A nanobody against a phosphopantetheine-binding protein from Eubacteriales

The starting design was a 120-residue nanobody that sat against a largely helical patch of its target, a phosphopantetheine-binding protein from Eubacteriales (possibly one domain of a larger protein). Every structure and change in binding described here came from computer prediction, with nothing measured at the bench.

Target sequence: MSETEKRVKDIWSEVFHTSDIALTDNFFEIGGDSIKGMQIITKLNQQLSFIEVTDFFEYQTIADIAAKIDQDYSWRE

Starting nanobody: QVQLQESGGGLVQAGGSLRLSCAASGSFFILYLMDWDRQAPGKQRELVATIFVLGRAYYADSVKGRFTISRDNAKNTVYLQMNSLKPEDTAVYYCNALELDDLGNPAGYWGQGTQVTVSS

Residues are numbered sequentially along each chain, not by an antibody scheme. The nanobody's Y32 and L33 in CDR1 and F52 in CDR2 gathered around the target's F57, while L33, T50, F52 and Y58 met the target's F28. From CDR3, N96, L98, L100 and P106 covered a surface formed by the target's S34, I35, M38 and V53. The nanobody's D35 hydrogen-bonded to the target's S34, although both it and framework D37 lay near the like-charged target D33. Each step made one mutation in the incumbent, the best design up to that point.

The first step was Y32→E in CDR1, and computed binding went down sharply. The tyrosine had rested against the target's T54 and F57, whereas the glutamate variant could not be placed with confidence. A small charged group is probably a poor substitute for a ring beside a phenylalanine.

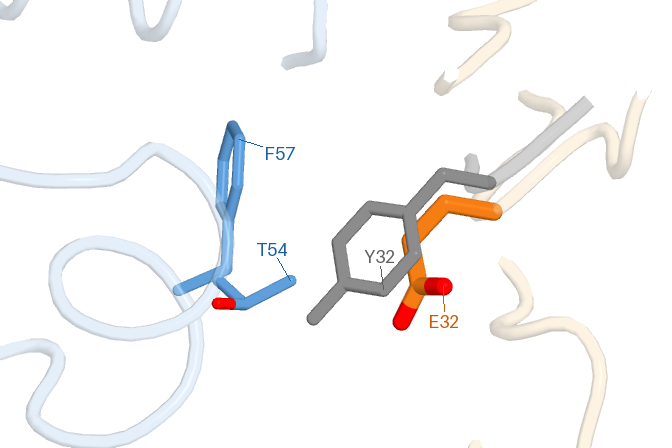
Y32→E by the target's T54 and F57, with the old side chain in gray, the new one in orange and target residues in blue. Only one of the repeated predictions is pictured each time, with dashes for its possible hydrogen bonds; a bond that most other predictions lack is treated as absent in the text.

Y58→Q in CDR2 weakened the modelled interaction. Like the tyrosine, glutamine touched the target's F28 and hydrogen-bonded to its Q60. Nearby, the nanobody's L47 gained contact with F28 as L33 lost it, and framework W110 reached the target's I35. Since the partners of position 58 were unchanged, the ring itself may have mattered.

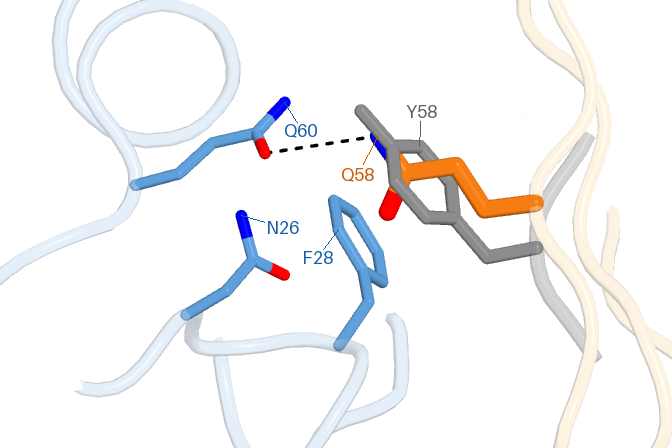
Y58→Q with the target's N26, F28 and Q60.

D35→F, at the end of CDR1, was predicted to be severely damaging. The aspartate had lain against the target's D33 and S34, hydrogen-bonding to both the side chain and backbone of the serine. Phenylalanine removed a like-charge pairing but left no reliable pose, presumably because it is bulky and cannot make those bonds.

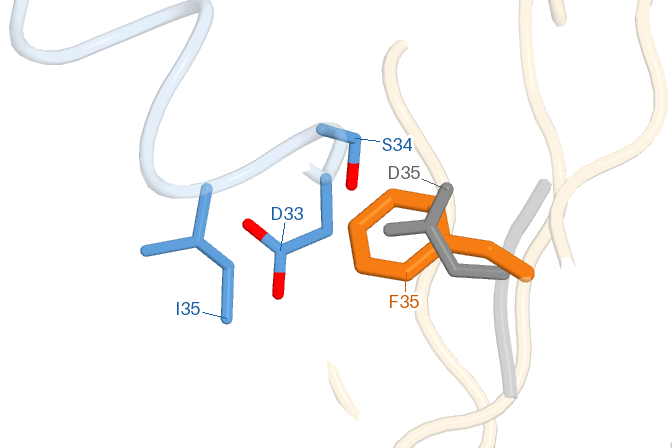
D35→F, superposed on the incumbent's pose, with the target's D33, S34 and I35.

With Y58→T, computed binding went down. Threonine only grazed the target's F28 and lost the hydrogen bond to Q60, though the nanobody's W110 again met the target's I35. It has a hydroxyl, as tyrosine does, but apparently on too short a side chain to do the same job.

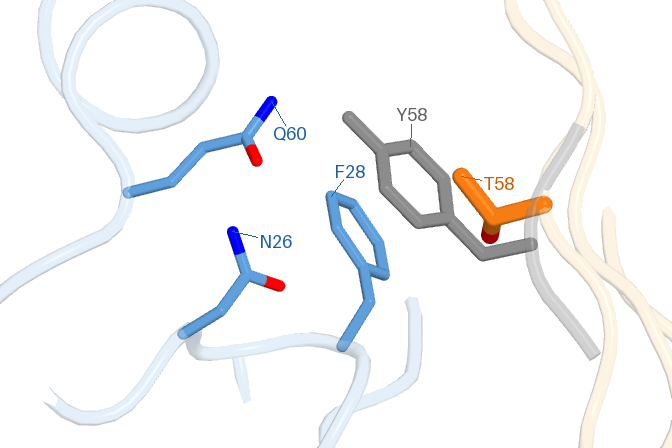
Y58→T beside the target's N26, F28 and Q60.

N96→W in CDR3 made the modelled interaction much weaker. Asparagine had touched the target's I35, and tryptophan added S34, with the nanobody's W110 also reaching I35. However, the nanobody's L33 came away from the target's F28, and its D35 no longer packed on S34 or lay close to the target's D33. The large indole seems to have gained its contact by unsettling its neighbours.

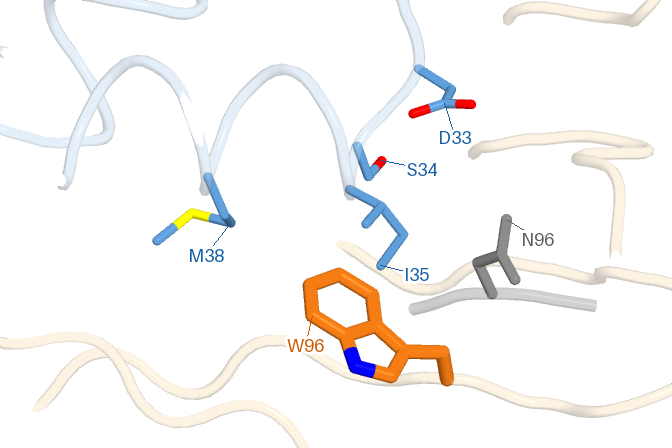
N96→W among the target's D33, S34, I35 and M38.

The next mutation was F52→H in CDR2, and computed binding fell steeply. Phenylalanine had bridged the target's F28 and F57, while histidine kept only F57. A new backbone hydrogen bond from the nanobody's L33 to the target's S34, along with the W110 contact to I35, did not compensate. A smaller, more polar ring likely suits this aromatic pair poorly.

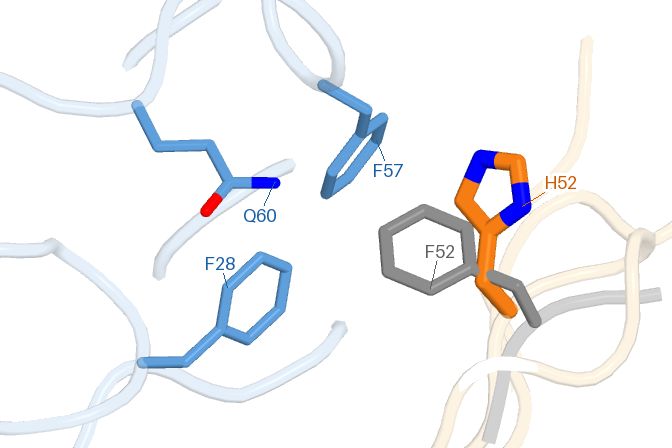
F52→H with the target's F28, F57 and Q60.

L33→M in CDR1 was predicted to be tolerated, with essentially no change. Methionine kept the leucine's contacts with the target's F28, S34 and F57 and also touched the target's D33. A flexible hydrophobic residue of similar size could apparently fill the same space, but with no clear gain the leucine stayed.

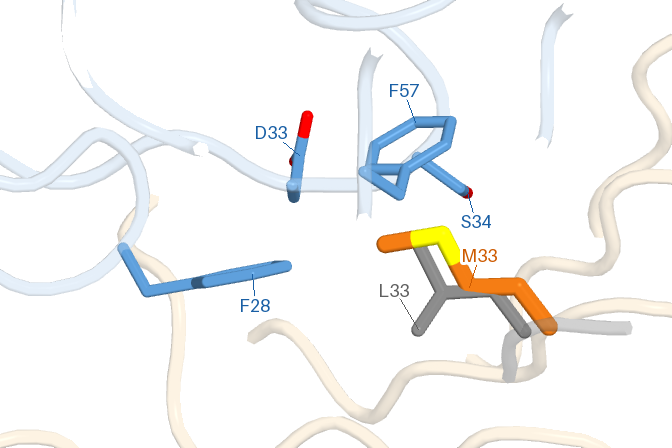
L33→M against the target's F28, D33, S34 and F57.

A107→V in CDR3 raised computed binding, and this variant became the incumbent. Valine, like alanine, only brushed the target's M38, so direct contact does not explain the gain. Elsewhere, the nanobody's L33 made a backbone hydrogen bond to the target's S34, P106 reached the target's I41, and W110 met its I35. The branched side chain may have helped seat the loop, although the L33 and W110 contacts had also appeared in variants that fared worse.

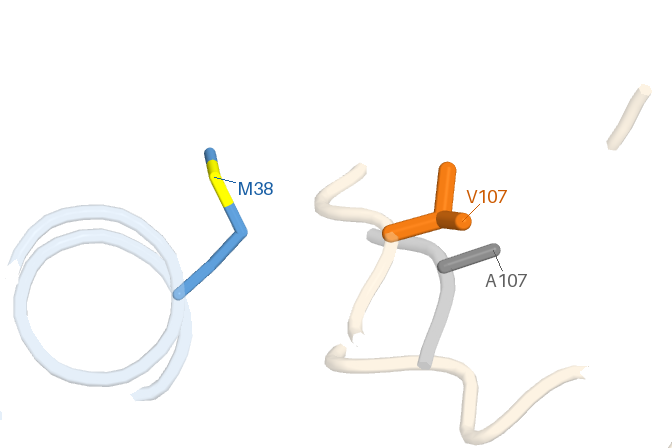
A107→V near the target's M38.

On the V107 background, Y58→H was predicted to be damaging. Histidine still lay against the target's F28 but made no hydrogen bond to Q60, and the newly acquired contacts of the nanobody's L33 backbone with S34 and of P106 with I41 disappeared. Taken with glutamine and threonine, this suggests that position 58 benefits from having both a broad ring and a far-reaching polar tip.

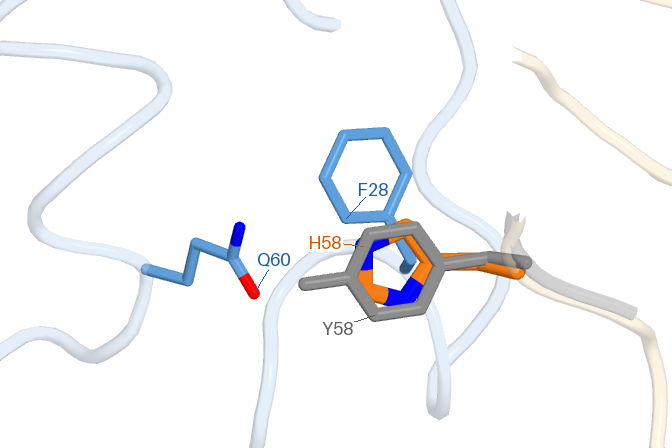
Y58→H beside the target's F28 and Q60.

After G104→D in CDR3, the modelled interaction got weaker. Glycine had just skimmed the target's V53, whereas aspartate brought a negative charge near the target's E52. The nanobody again lost the L33 backbone bond to S34 and the P106 contact with I41. Repulsion is a plausible cause, as is the loss of glycine's backbone freedom, and this step cannot separate them.

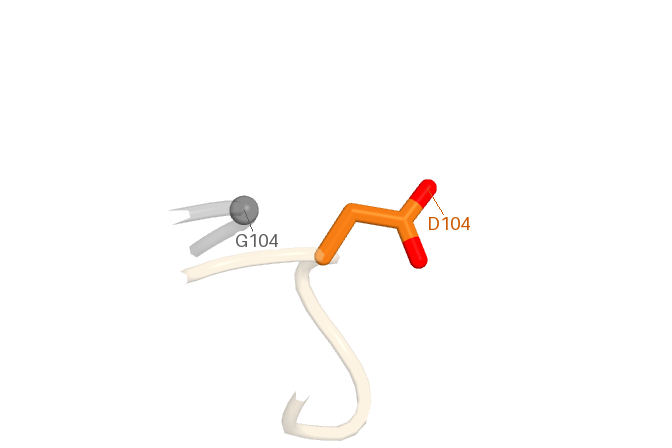
G104→D in the nanobody's CDR3.

T50→I in CDR2 sent computed binding far down. Threonine had packed against the target's F28, but the variant adopted a different pose, with isoleucine against F57 instead. The extra bulk or the missing hydroxyl may have been incompatible with the original arrangement. Adding hydrophobicity beside an aromatic residue was no guarantee of a better fit.

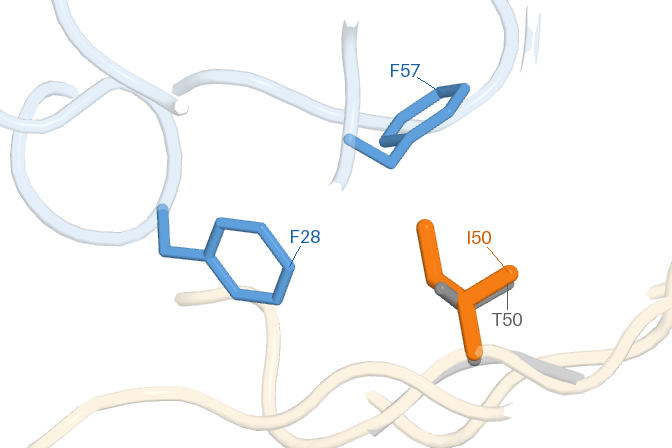
T50→I, with the two designs superposed, by the target's F28 and F57.

For L33→D in CDR1, the prediction was a large loss of binding. The leucine had touched the target's F28, S34 and F57 and bonded to S34 through its backbone, while the aspartate variant had no dependable placement. Given that methionine was tolerated, the likely problem was burying a short, charged side chain between the phenylalanines.

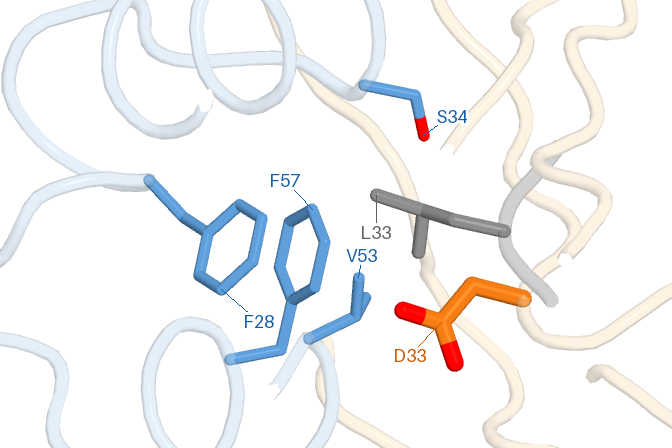
L33→D among the target's F28, S34, V53 and F57.

L98→F in CDR3 greatly weakened the modelled interaction. Leucine had nestled among the target's S34, M38 and F57, and with phenylalanine no convincing complex emerged. Both residues are hydrophobic, so the trouble was probably the size and flat, rigid shape of the ring.

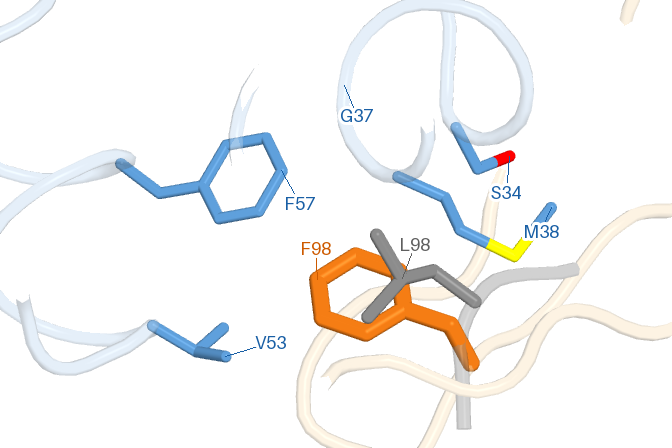
L98→F with the target's S34, G37, M38, V53 and F57.

L100→I, also in CDR3, was predicted to be advantageous, and it joined V107 in the incumbent. Both leucine and isoleucine packed against the target's V53, and no contacts changed elsewhere, so the contacts leave the gain unexplained. Branching closer to the backbone might fit the valine better or restrain the loop.

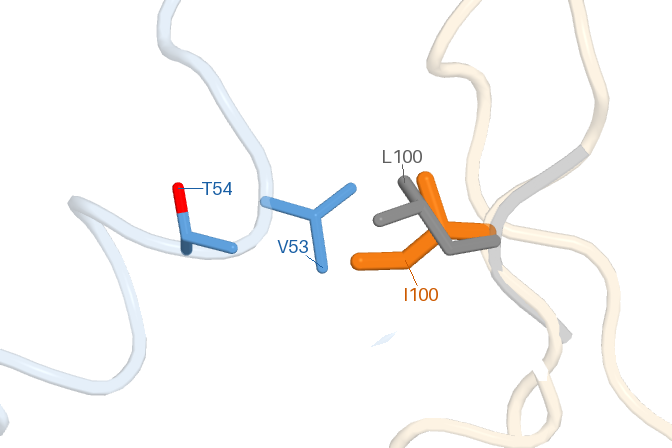
L100→I next to the target's V53 and T54.

With L98→Y in CDR3, computed binding dropped heavily. The leucine's fit against the target's S34, M38 and F57 gave way to a complex too uncertain to interpret. This echoed the phenylalanine result and supports the idea that the site has little room for an aromatic ring, with or without a hydroxyl.

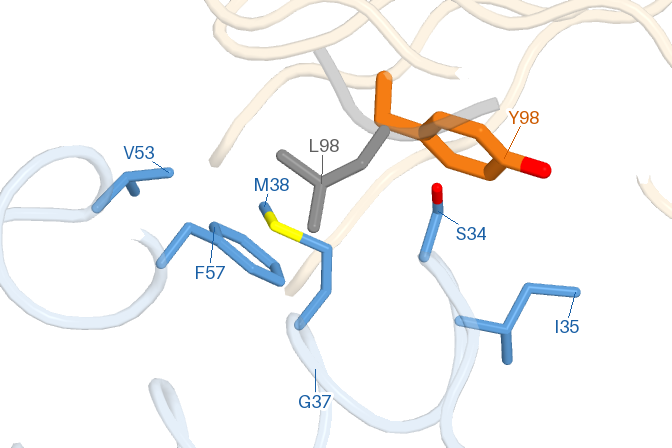
L98→Y amid the target's S34, I35, G37, M38, V53 and F57.

D35→Q in CDR1 was predicted to be highly damaging. Glutamine can form hydrogen bonds and would relieve any repulsion from the target's D33, yet the variant yielded no trustworthy pose. As phenylalanine had also failed here, the short carboxylate's bonds to the target's S34 appear to be worth more than the cost of the neighbouring charge.

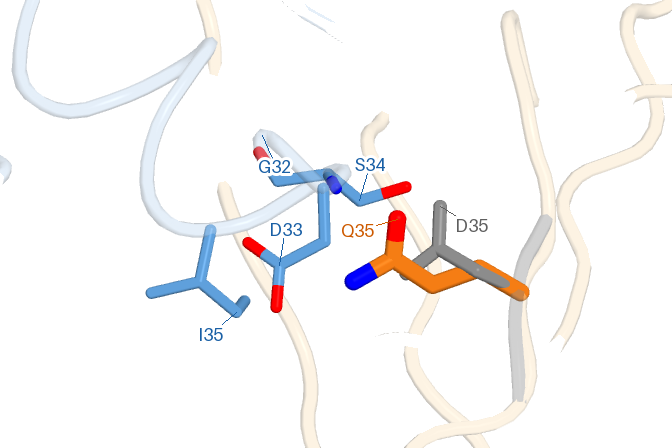
D35→Q, superposed on the incumbent's pose, with the target's G32, D33, S34 and I35.

The best design overall carried A107→V and L100→I. Its interface was modelled with confidence, and its computed binding was higher than that of the starting nanobody.

Final nanobody: QVQLQESGGGLVQAGGSLRLSCAASGSFFILYLMDWDRQAPGKQRELVATIFVLGRAYYADSVKGRFTISRDNAKNTVYLQMNSLKPEDTAVYYCNALEIDDLGNPVGYWGQGTQVTVSS

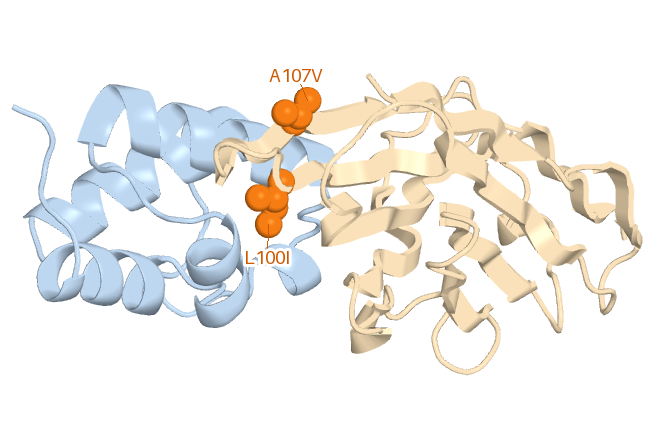
The final complex, with the target in pale blue, the nanobody in pale orange and the side chains at the mutated positions 100 and 107 as orange spheres.

For this target, the predictions favor a binder that covers F28 and F57 with aromatic and aliphatic side chains. In this nanobody, that meant tyrosine at 32, leucine or methionine at 33, phenylalanine bridging the pair from 52, and tyrosine at 58 reaching on to the target's Q60. They also favor aspartate at binder position 35 to hydrogen-bond with the target's S34, even with the target's D33 close by, and leucine at 98 between the target's S34, M38 and F57. The modelled gains came from modest changes in CDR3, with branched hydrophobic residues at 100 and 107, near the target's V53 and M38.

The predictions argue against acidic residues at binder positions 32 and 33, or at 104 near the target's E52. They likewise disfavor large rings at 35, 96 and 98, glutamine at 35, isoleucine in place of threonine at 50, and smaller polar replacements for the aromatic residues at 52 and 58.